# Designing a minibinder against an Actinomycetes DUF6262 family protein

Target, a DUF6262 family protein from Actinomycetes (possibly a single domain of it): MTTTPTATRTAAALNARRSGIEKMLDRIREALRQMRRERAKITVAAVARRADVSRTFLYQNPTARQLVEDAATATSGQRVRDQAE

Starting design: SRLFREAKRFFARNAGAFMDIAAGIENEEMRDLLDELMDAMAIANSRIVRELRRLVAGLSPERRALFDRAIERVERRFDDPALRRFLRYVRQ

This is the structural model for those sequences.
């Protein structure tokens, strides 16, 4: 533990930010699981409401955007192709 | 598709400005139509863009006018060739 007070505060601030982002991503993952069980339509707006995250976060965070894209594709496109008559 | 990738990238860089445009729209139905465009641009895969085009093609004349007004505000705010090409594709 050989950090200066300034370096220690910067590290704590980065950890808090990362923790907040990870919590938002976890809420998105949980919302998507619930919406899949309900067979709800996956849209950015619906996920934002269910996960209690801003639409801006979903639009701008690459991981969040990819989670929604993957879920929307799997529910509508791949499931339809996999279940073709 | 390069068209969809460029539109998606443009939206990601400018999402705040799109949200500001939406917040300035008082008509709820007009705002909802812009929200549909934003949701589609955020993901911009072939299925979602095809669904957006179907939605636009099926709008009543009244709702189509609202959609076109929302697009006009977006095009006034941004001077971007990739955005213009994407919006033209969606409206065909």

The structures and effects on binding described here were all predicted by computer, so they are plausible estimates and not measurements.

## Helix 1 and the target's Arg55 to Tyr59

The first candidate changed the binder's Met19 to Leu, Glu28 to Pro and Arg47 to Thr, for a large predicted gain. Met19, in helix 1, had rested against the target's Arg55 and Tyr59, and the branched leucine reached Thr56 as well. Position 28, in helix 2, had no lasting contact before or after. In helix 3, Arg47 had grazed the target's Thr73, Ser76 and Gly77, while threonine made no consistent contact. The binder's Lys8 now lay near the like-charged target Arg65. No one mutation could be credited, and all three were carried into the working design.

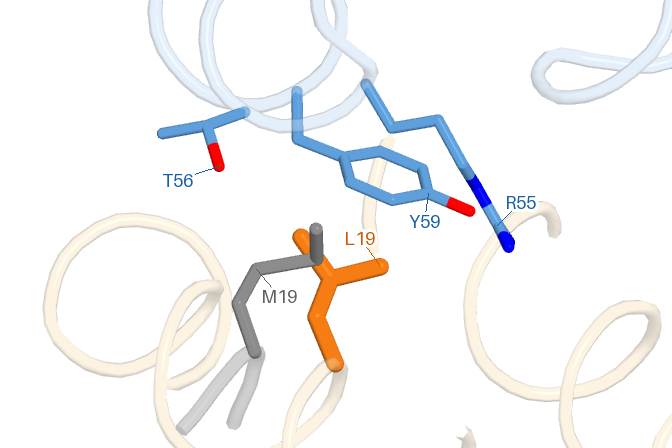
Met19 to Leu beside Arg55, Thr56 and Tyr59, with the old side chain gray, the new one orange and the target's residues blue. These views use one predicted model apiece and draw its polar contacts as dashes; the description keeps to bonds found in a majority of the models.

Changing Ala12 to Gln, Leu19 to Phe and Glu51 to Ala together gave a much poorer predicted binder. Ala12 had brushed the target's Gln60, and Glu51, in helix 3, had formed a salt bridge with its Arg79. The candidate could not be placed reliably on the target. Crowding at position 19 or the missing salt bridge might have contributed, but the effects could not be separated.

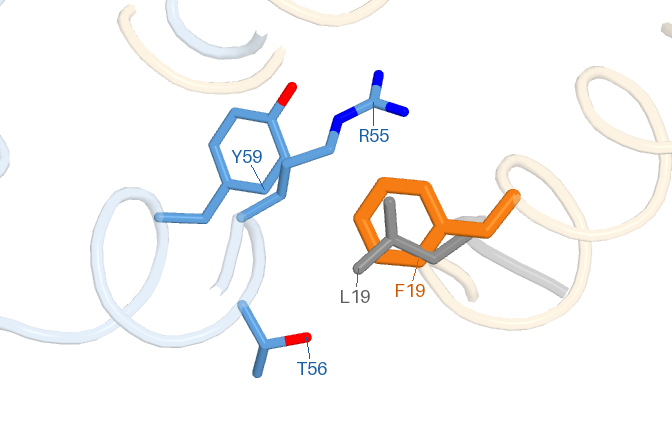
Leu19 to Phe, with the target's Arg55, Thr56 and Tyr59.

Phe11 to Tyr, in helix 1, was predicted to weaken binding greatly. The phenylalanine had lain against the target's Tyr59, and with tyrosine no dependable binding arrangement emerged. The only addition was a hydroxyl, which perhaps lacked room or a hydrogen-bond partner.

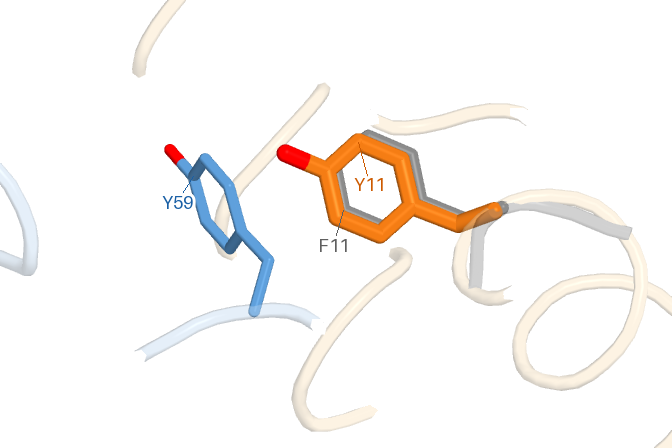
Phe11 to Tyr near the target's Tyr59, with the variant overlaid on the earlier design's pose.

Leu19 to Asp brought a large predicted loss. Leucine had covered the target's Arg55, Thr56 and Tyr59, whereas the aspartate candidate had no well-defined position on the target. Despite the nearby arginine, this site seemed to need nonpolar surface, and a partly buried carboxylate would pay heavily for shedding its water.

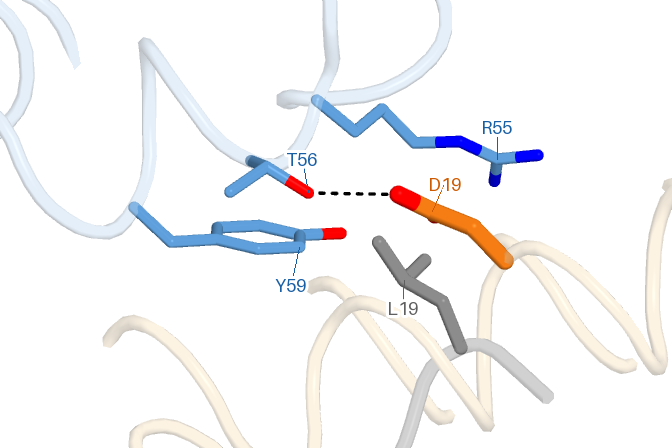
Leu19 to Asp, with the target's Arg55, Thr56 and Tyr59.

Leu19 to Val was predicted to diminish binding. Valine kept the contact with the target's Tyr59 but lost those with Arg55 and Thr56. Being hydrophobic was apparently not enough, since the shorter side chain could not span the patch.

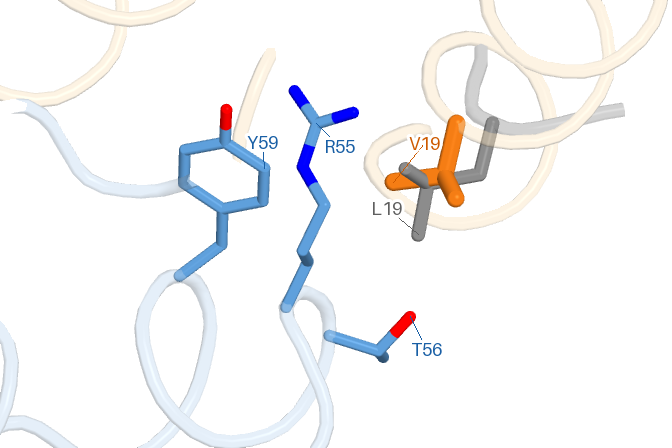
Leu19 to Val, with the target's Arg55, Thr56 and Tyr59.

## Around the target's Arg55, Arg65 and Glu69

Lys8 to Trp, in helix 1, made a poorer predicted binder. Tryptophan lay against the target's Arg65, removing the like-charge pairing, and the binder's Asp39 gained a contact with Thr43. However, Leu19 lost touch with the target's Thr56, Met38 left its Tyr59, and Asp39 lost its hydrogen bond to that tyrosine. The bulky ring may have bought a local contact by disturbing the center of the interface.

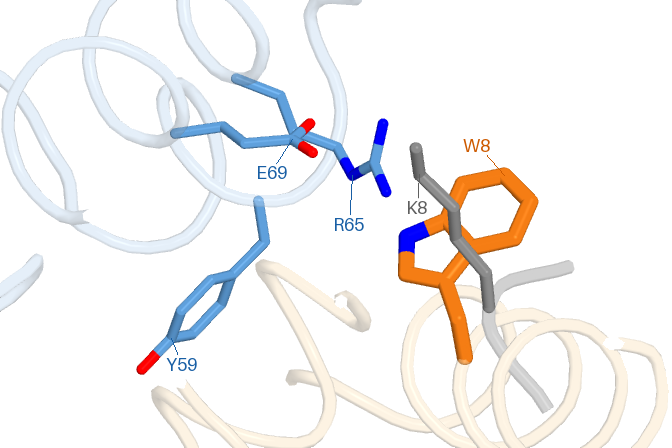
Lys8 to Trp, with the target's Tyr59, Arg65 and Glu69.

Ile43 to Glu, in helix 2, was predicted to impair binding severely. Isoleucine had sat against the target's Glu69, and the modelled complex became unreliable without it. The mutation probably both removed useful nonpolar contact and put two negative charges side by side.

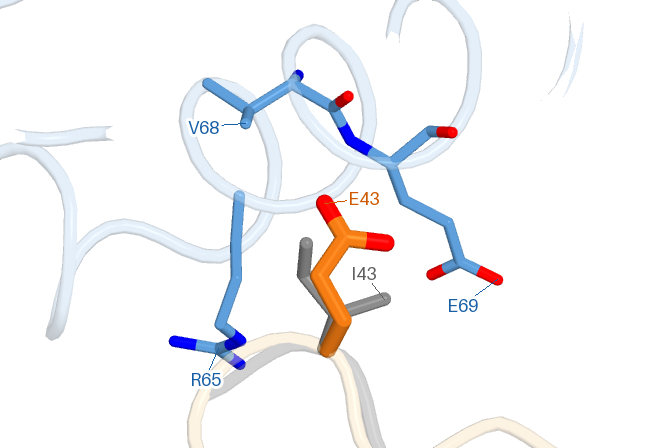
Ile43 to Glu near the target's Arg65, Val68 and Glu69, with the variant overlaid on the earlier design's pose.

With Leu19 to Trp, the predicted loss was large. Where leucine had fitted against the target's Arg55, Thr56 and Tyr59, tryptophan yielded no trustworthy placement. Taken with valine and aspartate, this suggested a site for a medium-sized nonpolar side chain, with too little room for an indole ring.

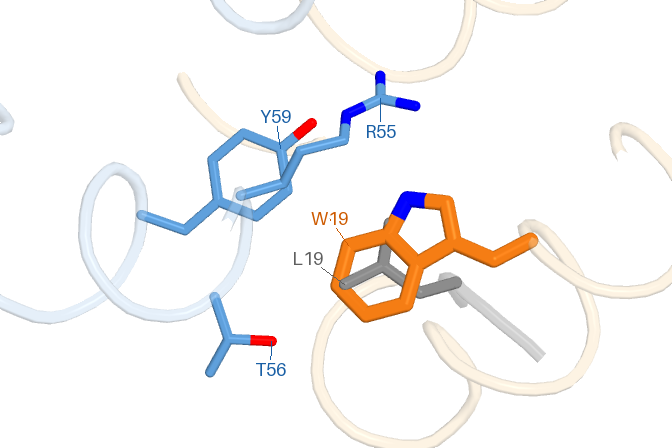
Leu19 to Trp, with the target's Arg55, Thr56 and Tyr59.

Ala22 to Asp was predicted to strengthen binding. The alanine, one turn along helix 1 from Leu19, had made no lasting contact, while aspartate formed a salt bridge with the target's Arg55. The like-charge approach of the binder's Lys8 to Arg65 also disappeared. An acid likely suited position 22 because it could meet the arginine's charged tip without displacing leucine. Asp22 joined the working design.

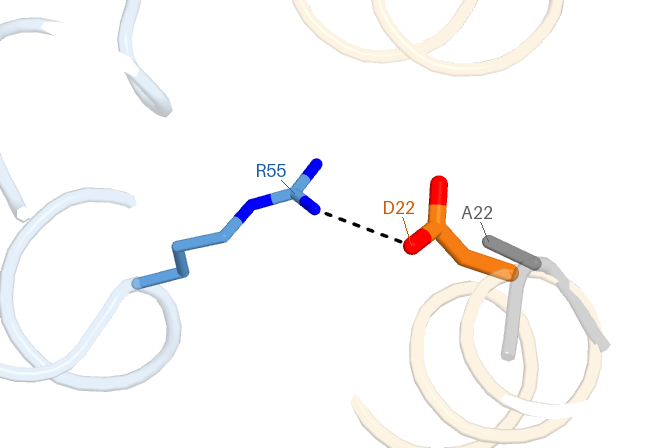
Ala22 to Asp, with the target's Arg55.

## Helix 3 and the aromatic contact on helix 1

Glu51 to Ala, this time alone, was predicted to diminish binding sharply. In the working design, the glutamate lay against the target's Ser76, hydrogen-bonded to it and formed a salt bridge with Arg79. Alanine kept none of this, suggesting that Glu51 anchored helix 3. Its removal might also have been enough to explain the earlier triple mutation's result.

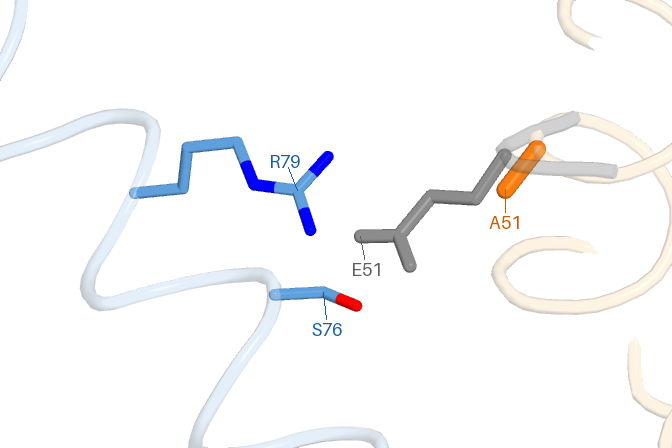
Glu51 to Ala, with the target's Ser76 and Arg79.

Phe11 to Tyr, now alongside Asp22, again gave a far poorer predicted binder. The phenylalanine's contact with the target's Tyr59 gave way to an uncertain complex, so the added salt bridge evidently did not offset the hydroxyl's cost.

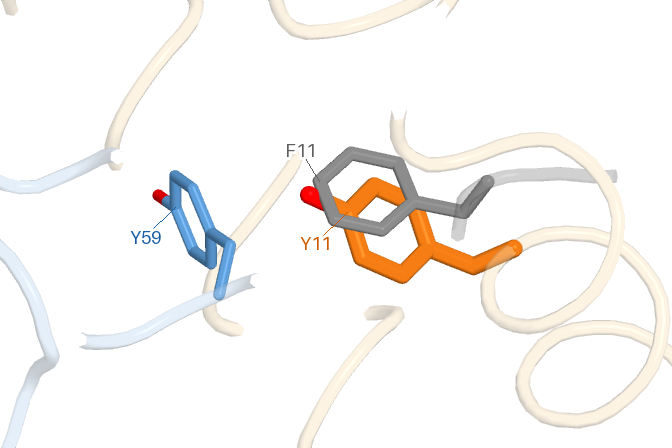
Phe11 to Tyr, with the target's Tyr59.

## The target's Tyr59 to Gly77

Lys8 to Ile was predicted to weaken binding substantially. Lysine had only skimmed the target's Arg65 and Glu69, yet the isoleucine candidate had no reliable placement. Such light contacts did not explain so large an effect. As tryptophan had also brought a predicted loss, these charged surroundings may favor a flexible, polar residue.

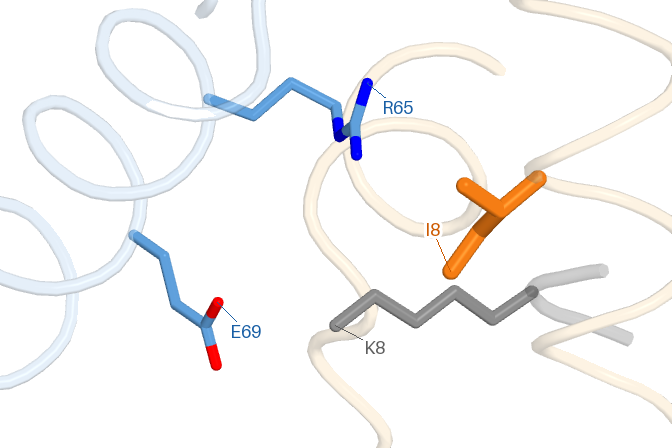
Lys8 to Ile, with the target's Arg65 and Glu69.

Ile43 to Leu produced a better predicted binder. Isoleucine had contacted the target's Glu69, while leucine also reached Arg65 and Val68, and the binder's Ile48 came to rest against Glu69. Leucine branches farther from the backbone, which plausibly helped it fit against the valine and the carbon chains of the charged residues. The working design took on Leu43.

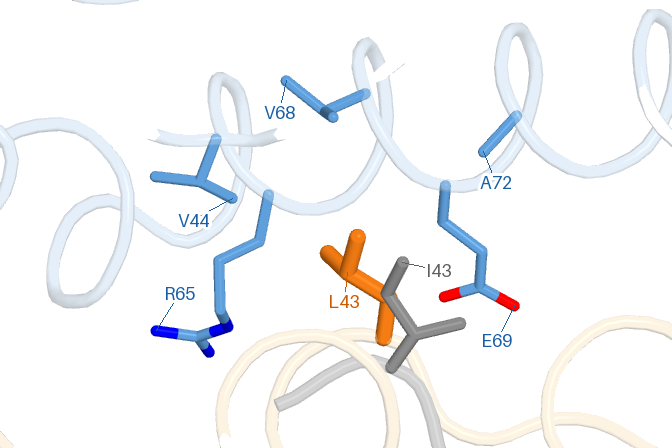
Ile43 to Leu, with the target's Val44, Arg65, Val68, Glu69 and Ala72.

Met38 to Trp, in helix 2, was a predicted loss. Methionine had nestled against the target's Tyr59, but tryptophan only grazed that residue and Arg55, and Leu19 lost its contact with Thr56. The rigid ring probably could not settle where the flexible chain had.

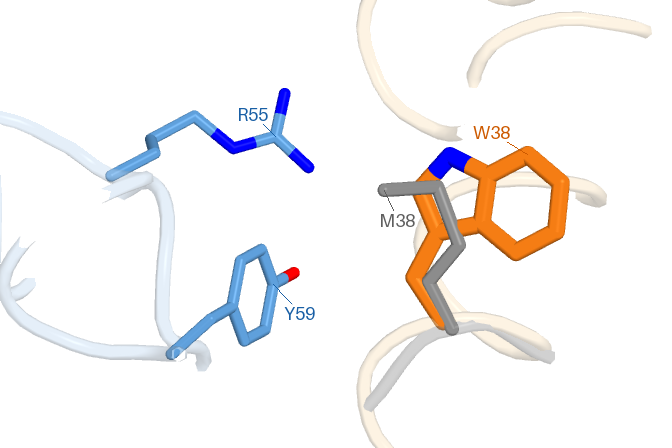
Met38 to Trp, with the target's Arg55 and Tyr59.

Combining Ala42 to Leu, Leu43 to Ile and Ile48 to Val was predicted to impair binding greatly. Ala42 had touched the target's Tyr59, and leucine there added Arg65 and Val68, previously contacted by Leu43. The restored Ile43 met Ala72 instead, and Val48 lost the contact with Glu69.

The binder also shifted. Its Leu19 traded the target's Arg55 for Gln60, Glu51 replaced Glu36 as the salt-bridge partner of the target's Lys41, and its Asn45 lost a hydrogen bond to Glu69. The larger residue at 42 may have forced the move, though it was never tested alone.

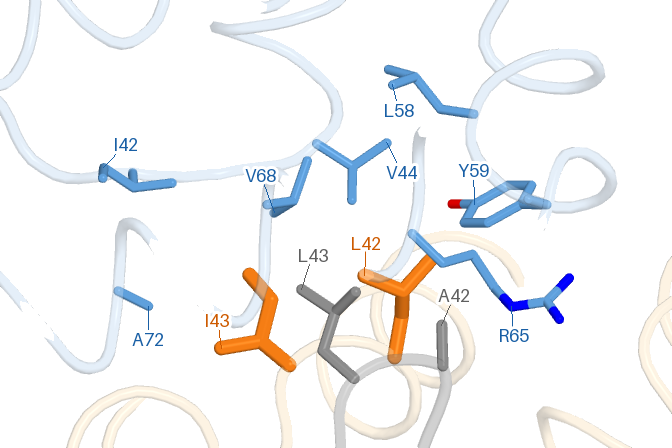
Ala42 to Leu and Leu43 to Ile, with the target's Ile42, Val44, Leu58, Tyr59, Arg65, Val68 and Ala72.

Thr47 to Leu left predicted binding essentially unchanged. In this working design, threonine rested on the target's Thr73, whereas leucine only brushed Thr73, Ser76 and Gly77. The extra nonpolar bulk seemed to find nothing to fill, and Thr47 stayed.

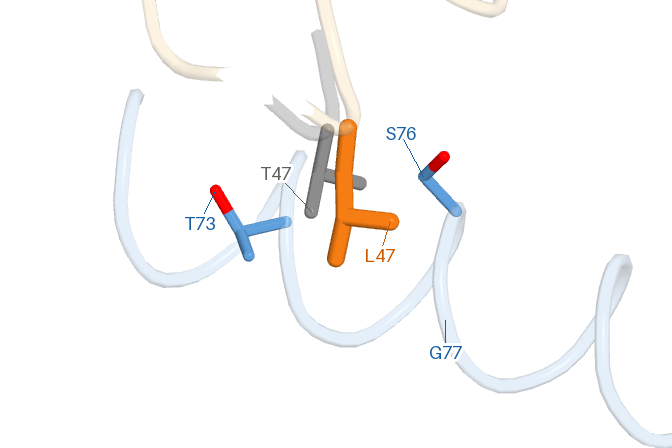
Thr47 to Leu, with the target's Thr73, Ser76 and Gly77.

## What the target wants from a binder

The best design carried Met19 to Leu, Ala22 to Asp, Glu28 to Pro, Ile43 to Leu and Arg47 to Thr. It was a far better predicted binder than the starting design, with a confidently modelled interface.

Final design: SRLFREAKRFFARNAGAFLDIDAGIENPEMRDLLDELMDAMALANSTIVRELRRLVAGLSPERRALFDRAIERVERRFDDPALRRFLRYVRQ

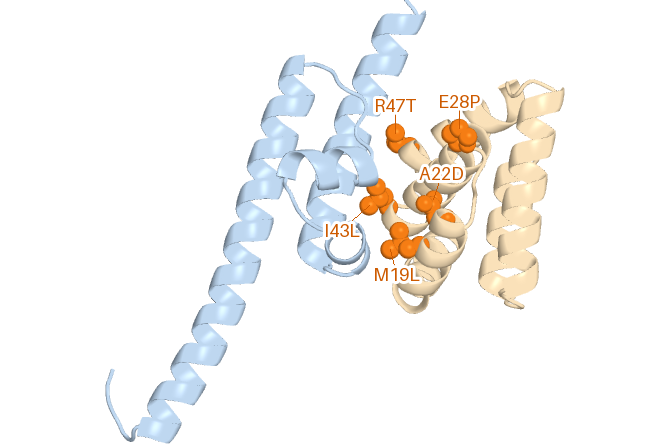
The whole final complex, with the target pale blue, the binder pale orange and side chains that differ from the start as orange spheres.

The predictions favored a closely fitted nonpolar cluster around the target's Tyr59, made of the binder's Phe11, Leu19, Met38 and Ala42. Position 19 suited a medium-sized hydrophobic residue that also reached Arg55 and Thr56. Nearby, leucine was preferred at 43 against the target's Arg65, Val68 and Glu69, with Ile48 also meeting Glu69.

Acidic residues were favored around this cluster, with the clearest evidence for Asp22 pairing with the target's Arg55 and Glu51 bonding to its Ser76. In the final model, the binder's Asp35 also paired with Arg55, Glu36 with Lys41 and Lys8 with Glu69. Its Asp39 hydrogen-bonded to Tyr59 and the backbone of Val44, and its Asn45 to Glu69 and Thr73. The roles of Asp35, Glu36, Asp39 and Asn45 were not tested by mutation. Position 47 accepted either threonine or leucine.

The predictions argued against acids at 19 or 43, tryptophan at 8, 19 or 38, valine at 19, isoleucine at 8, tyrosine at 11 and trimming Glu51 to alanine. Enlarging Ala42 remained suspect but unproven. Overall, they favored side chains that extended the contact while leaving the fit around the target's Tyr59 undisturbed.